# Minibinder variants against the Edwardsiella ictaluri nickel-responsive regulator

The target was the nickel-responsive regulator of Edwardsiella ictaluri. The site comprised an exposed β-strand, the largely hydrophobic sheet face beside it and a nearby C-terminal loop.

Target sequence: MQRVTLSLDDDLMAEIDAIIRAGNYQNRSEVIRDLARAGLQSMAQAPSPSACCVAALFYVYDHESRELSKRLTRTFHDHHDLSLASLHVHLDHGSCLEVSLLKGAGGEVTRFAERVIAERGVRHGKLVVVPGDEGVAPPHPHSHD

Starting minibinder, 89 residues: SDDDANDLDARLTLNRGGRYRDVDATLRFRRDDPNTLTVILGDVDDDYPIDLLALLLALLFFERGERVRVRVIVNGRTRLYDYRVTEHQ

This is the structural model for those sequences.
């Protein structure tokens, strides 16, 4: 076992302490160890930069913000080759849930998603990657009935 | 019962080579059938990948280990897509 000293922001420590209370953890080290393992697994599952990738980009934004809406529209227009479709779900209080179906090289899809998620005013951004064309996929649809 | 369904208003924007087309959509969740998502769409071109849309919605709204049905009502027809998310690789 190795010892490591970390300097973490007060806000991040408060979030970690809340996890201890909610998740039956005994201490901060236990939480940090589990978060690091989850993060390493997520990084190992990132798509290959050159391989074909199908993914969903999920986020929430205030569609009443004209400047944000304009920036998002421009970003999607500049990368229109990656976007197959977008589902816009109206939420309460002027918020919109956006779900964008993306297809392209894994590096391009990832870079595009990171740009959108990093936009000021974009919340709860997430990229969900579907396994590649070799296609270990959820069960296929079956006929009606 | 009437309180078993929750509908969300939505719009599907389709992109074909930079040409955008909007289609009305409704997402329906039912308490008495919690593993089924119903998606009610307006008219959509026959060659659009509705199966990818269904898979996407399954992955976003349902957790690993669940059996999930996405029911898509489109072009006067009902398509059923059944998914099962496995525990791990």
């Amino acid at each position: 076992m190795q010892r490591v000293t970390l300097s973490l922001d007060d806000d991040l420590m408060a979030e970690i302490d809340a996890i201890i209370r909610a998740g039956n953890y005994q201490n901060r080290s236990e939480v940090i160890r589990d978060l690091a393992r989850a993060g390493l697994q997520s990084m190992a599952q990132a798509p290959s930069p050159s391989a074909c990738c199908v993914a969903a980009l999920f986020y929430v934004y205030d569609h009443e913000s004209r400047e944000l809406s304009k920036r998002l529209t421009r970003t999607f227009h500049d990368h229109h080759d990656l976007s197959l479709a977008s589902l816009h779900v109206h939420l309460d209080h002027g918020s919109c849930l956006e779900v964008s179906l993306l297809k392209g090289a894994g590096g391009e899809v990832t870079r595009f998603a990171e740009r959108v998620i990093a936009e000021r005013g974009v919340r709860h951004g997430k990229l969900v990657v579907v396994p590649g064309d070799e296609g270990v996929a959820p069960p296929h649809p079956h006929s009606h009935d | 019962s009437d309180d078993d369904a929750n509908d969300l208003d939505a719009r599907l924007t389709l992109n074909r080579g930079g040409r955008y087309r909007d289609v009305d959509a409704t997402l329906r969740f039912r308490r008495d059938d919690p593993n089924t998502l119903t998606v009610i769409l307006g008219d959509v071109d026959d060659d659009y990948p509705i199966d990818l849309l269904a898979l996407l919605l399954a992955l976003l709204f349902f957790e690993r280990g669940e059996r999930v049905r996405v029911r898509v009502i489109v072009n006067g027809r009902t398509r059923l897509y059944d998914y099962r998310v496995t525990e791990h690789q």

The binder's first strand paired with the target backbone between L84 and H90, while its helix lay across the sheet. All structures and binding outcomes here were computed, not measured. Each mutant was built on the incumbent, the best design so far, and compared with it. Residues belong to the binder unless assigned to the target.

## 1. D9R+L56F

Strand residue D9 shared a backbone hydrogen bond with target H90, and helix residue L56 rested against target A56 and L101. When introduced into this binder, D9R+L56F severely impaired predicted binding. No reliable pose emerged to implicate either swap, and the starting design was retained.

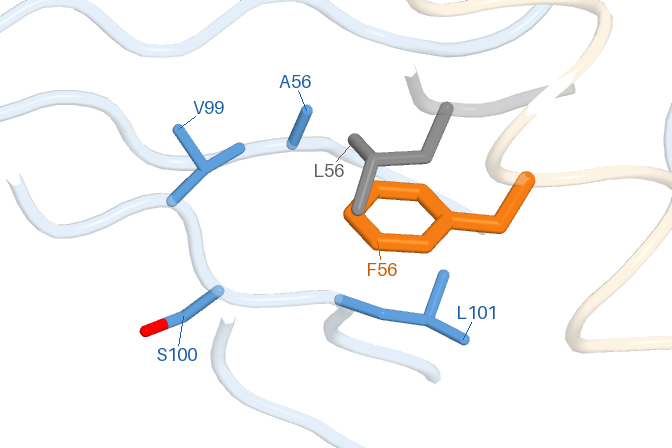
L56F beside target A56, V99, S100 and L101, with the old side chain gray, the new one orange and target residues blue. These views use one predicted model apiece and draw its polar contacts as dashes; the text goes by what most predictions agree on, which may be fewer bonds.

## 2. D9I+V44I

D9 paired with target H90, whereas loop residue V44 had no persistent target contact. With D9I+V44I, the binder was expected to bind less avidly. The complex could not be placed with confidence, leaving the loss unexplained.

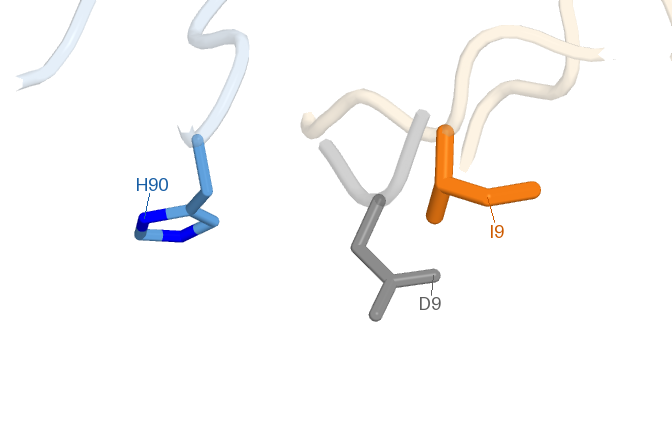
D9I beside target H90.

## 3. D9R+L55Y

D9 bonded to the backbone of target H90, and helix residue L55 only grazed target V130. The mutant's predicted binding paralleled that of the incumbent, which stayed in place.

R9 kept the backbone bond, while Y55 reached target V130, P138 and P139, and L52 also gained packing. Y48 lost its hydrogen bond to target L84 and L60 left target V99, so gains and losses may have cancelled.

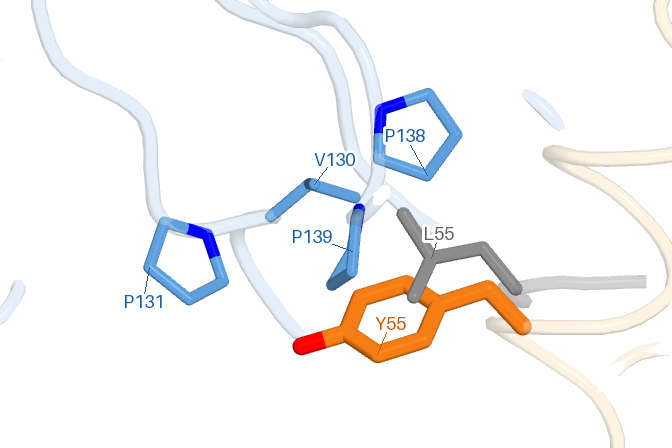
L55Y with target V130, P131, P138 and P139.

## 4. R11Q+L80N

R11 paired with and leaned against target H88, while L80, in the fifth strand, made no lasting contact. R11Q+L80N had no appreciable effect on computed binding and was not kept.

Q11 preserved both interactions, suggesting that neither needed a positive charge. N80 formed a backbone-mediated hydrogen bond with target S143, without evident benefit.

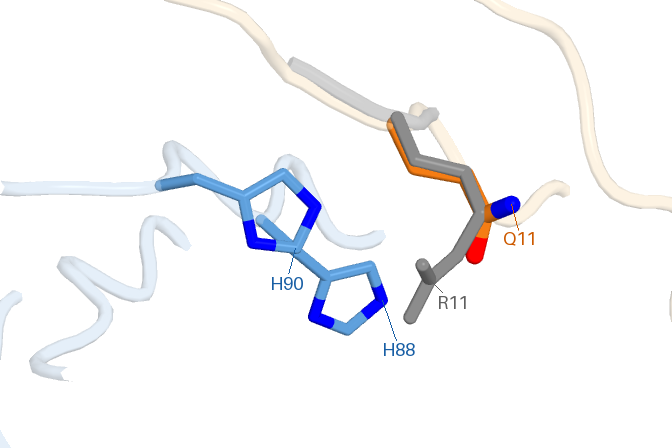
R11Q beside target H88 and H90.

## 5. L55R

L55 lay at the fringe of the interface, brushing target V130. Introduced into the incumbent, L55R produced no net change in modelled binding and was set aside.

The arginine extended along target V130, P131 and D133 and hydrogen-bonded to the backbone of target P131. The pose shifted, however, and L56 and L60 parted from target L101 and V99, respectively. Loop contacts seemed to have been traded for sheet packing.

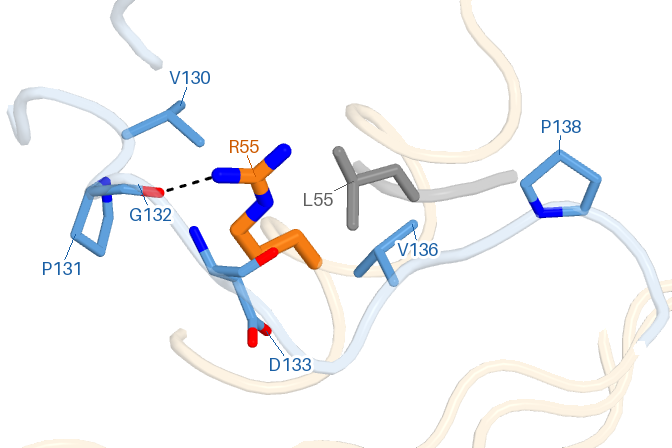
L55R with target V130, P131, G132, D133, V136 and P138.

## 6. L80T

L80 had no stable partner on the target. When introduced into this binder, L80T left predicted binding essentially unchanged and was not adopted. Although the pose shifted, threonine likewise found no partner, consistent with a peripheral role for this side chain.

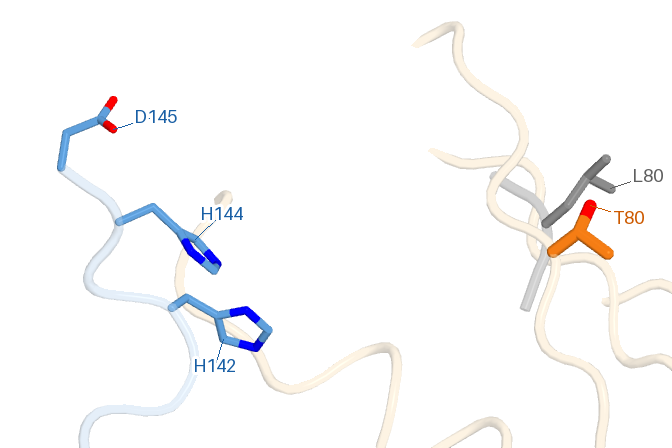
L80T near target H142, H144 and D145.

## 7. D9L+L56F

D9 paired with target H90, and L56 sat against target A56 and L101. With D9L+L56F, the binder was predicted to bind far less avidly. As with mutant 1, no dependable pose resulted. Both mutants combined L56F with a swap at position 9, so the effects could not be separated.

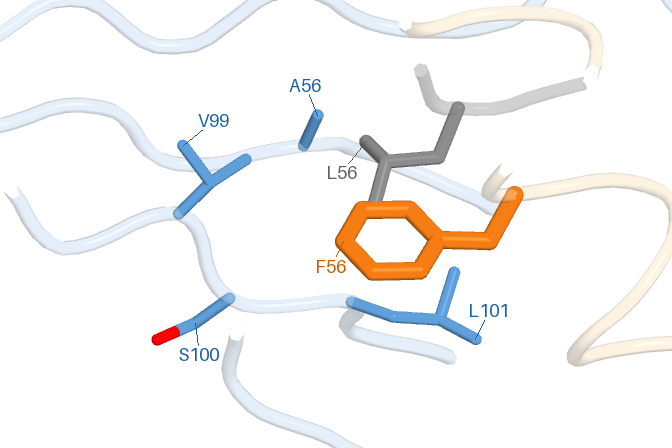
L56F beside target A56, V99, S100 and L101.

## 8. Y81F+Y83K

In the fifth strand, Y81 touched target P141 and Y83 touched target P138. The mutant's computed binding matched the incumbent's, and the starting design remained.

In a shifted pose, F81 had no consistent contact, while K83 formed a salt bridge with target E134. The charge pair may have compensated for lost ring packing, although contacts also changed elsewhere.

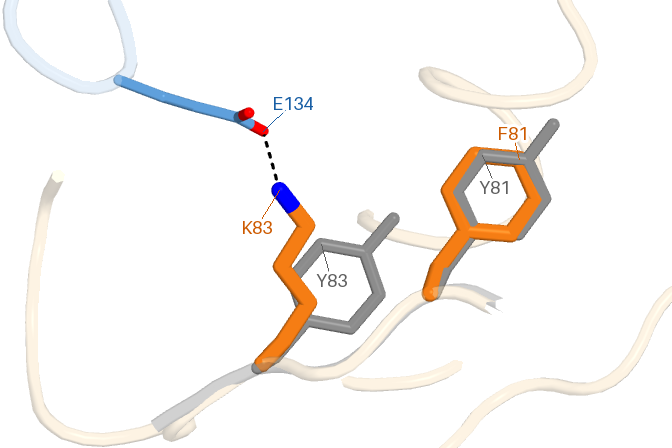
Y81F+Y83K with target E134, the old binder superposed on the new pose.

## 9. D9P+Y48R

D9 paired with target H90, and loop residue Y48 hydrogen-bonded to the backbone of target L84. D9P+Y48R improved predicted binding, and this mutant became the incumbent.

P9 kept the backbone bond, which proline can accept through its carbonyl, and also packed against target H90. R48 made no regular contact. The pose shifted, bringing helix residues L53 and L57 onto target L87. Proline may have restrained the strand in a favorable shape, but neither swap was tested alone.

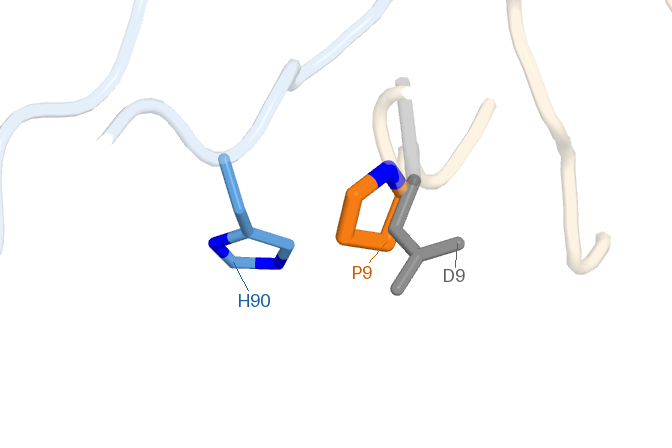
D9P beside target H90.

## 10. R48Y+L56F

R48 was largely free of the target, while L56 still touched target A56 and L101. Introduced into the incumbent, R48Y+L56F produced a gain in modelled binding, and both swaps were carried forward.

The restored Y48 only skimmed target L84, whereas F56 spread across target A55, A56, F58, L101, V128 and V130. Its ring plausibly filled the hydrophobic space above the small alanines better than leucine did. This design differed from mutants 1 and 7 only at position 9, suggesting that accommodating F56 depended on P9, perhaps through the shifted pose.

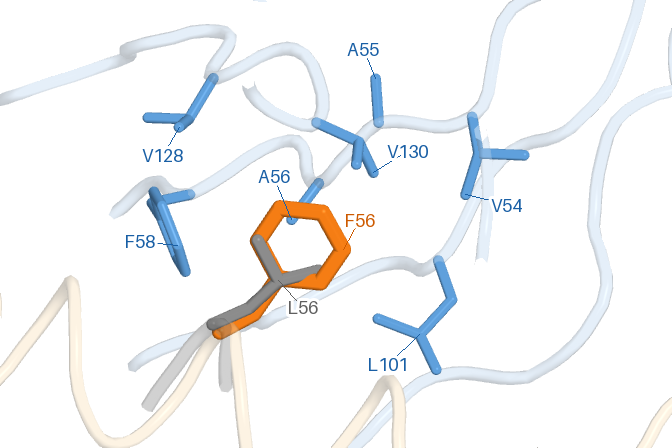
L56F among target V54, A55, A56, F58, L101, V128 and V130.

## 11. N15Y+A25F

N15 hydrogen-bonded to the backbone of target H80 and S83 and paired with target L84. A25, in the second strand, scarcely reached target L87. The mutant's predicted binding fell far short of the incumbent's.

No trustworthy pose was obtained. Tyrosine probably could not reproduce the bonds of asparagine's compact amide, though crowding by F25 was also possible.

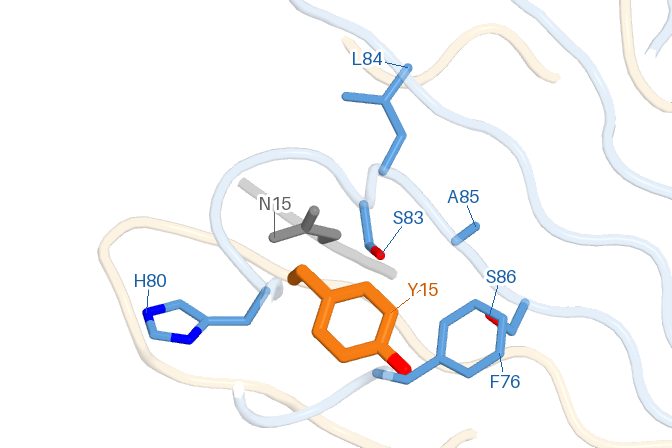
N15Y with target F76, H80, S83, L84, A85 and S86, the old binder superposed on the new pose.

## 12. L60F+T78K

Helix residue L60 lay against target F58 and L97, while T78, in the fifth strand, had no sustained contact. L60F+T78K weakened computed binding and was discarded.

F60 retained only target L97. As the pose shifted, L27 left target L87 and L52 left target V54. The ring may have been too bulky for this part of the sheet, although T78K could have contributed.

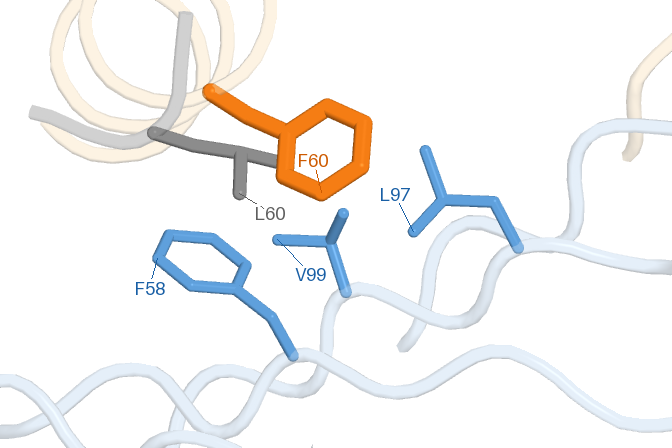
L60F with target F58, L97 and V99.

## 13. L8F+L52V

Strand residue L8 touched target V89, and helix residue L52 touched target V54. With L8F+L52V, the binder was expected to bind much less avidly.

In an altered pose, F8 met target L91 and V52 met target L101, while F56 lost target A55 and L101. Enlarging one leucine and shortening the other may have unseated the helix.

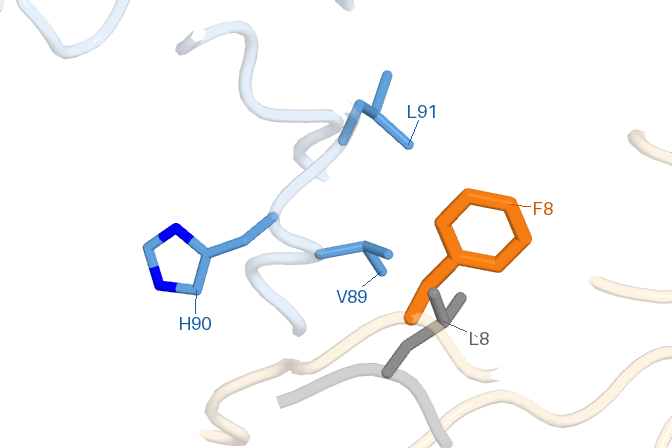
L8F beside target V89, H90 and L91.

## 14. L55Y

L55 had no persistent target contact in the incumbent. The L55Y mutant outperformed that design in predicted binding and replaced it.

Y55 lay against target P138 and P139, while L80 lost a backbone bond with target H142. Aromatic rings stack well on proline, which likely explained the gain from this single swap. Similar packing had brought no net gain in mutant 3, where D9R or the absence of P9 and F56 may have masked the benefit.

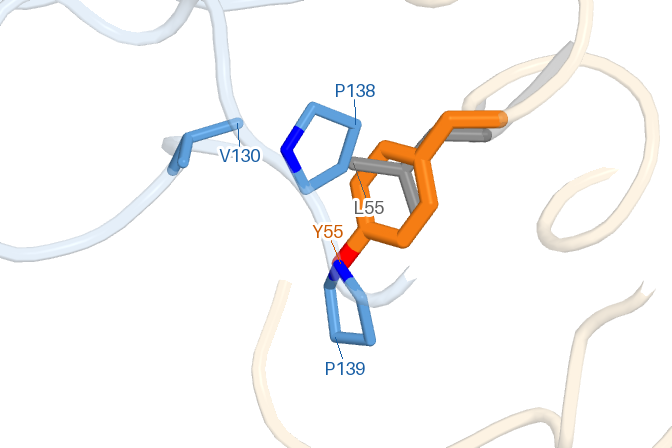
L55Y with target V130, P138 and P139.

## 15. L60I+T86V

L60 contacted target F58 and L97, and loop residue T86 had no regular partner. L60I+T86V had essentially no effect on predicted binding, so the incumbent stood.

I60 kept target F58 and exchanged target L97 for V99, while V86 remained unengaged. Some packing by L27, L52 and Y55 was lost, but an aliphatic residue of leucine's size appeared tolerable at position 60.

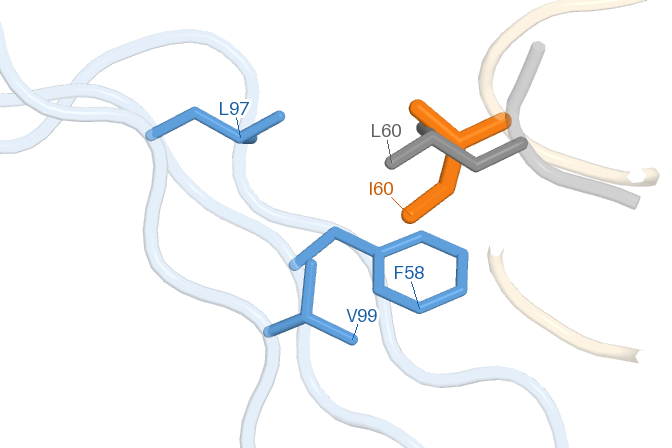
L60I with target F58, L97 and V99.

## Final design and target preferences

The best design was mutant 14, which carried D9P+L55Y+L56F relative to the start and was predicted to bind far better.

Final sequence: SDDDANDLPARLTLNRGGRYRDVDATLRFRRDDPNTLTVILGDVDDDYPIDLLAYFLALLFFERGERVRVRVIVNGRTRLYDYRVTEHQ

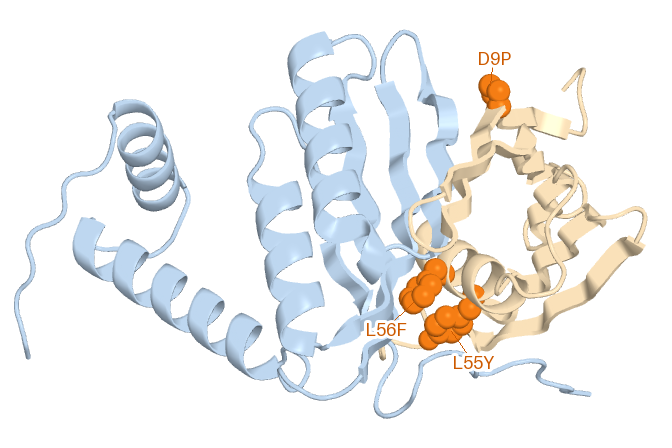
The final complex, with the target pale blue, the binder pale orange and side chains differing from the start as orange spheres.

The predictions favored a binder strand paired along target L84 to H90, with proline at position 9, backbone pairing by arginine or glutamine at 11, and the small hydrogen-bonding side chains T13 and N15. Leucines 8, 12, 27, 53 and 57 covered target L87 and V89. On the helix, the favored arrangement placed L52 on target V54, a medium-sized aliphatic residue at 60 and, with P9 present, F56 over the hydrophobic sheet and Y55 against target P138 and P139.

The predictions disfavored F56 combined with arginine or leucine at position 9. They also argued against D9I+V44I, valine at 52 and aromatic residues at 8, 15, 25 or 60, although these swaps were seen only in pairs. Mutants that added polar contacts to the target's C-terminal loop offered no net predicted advantage.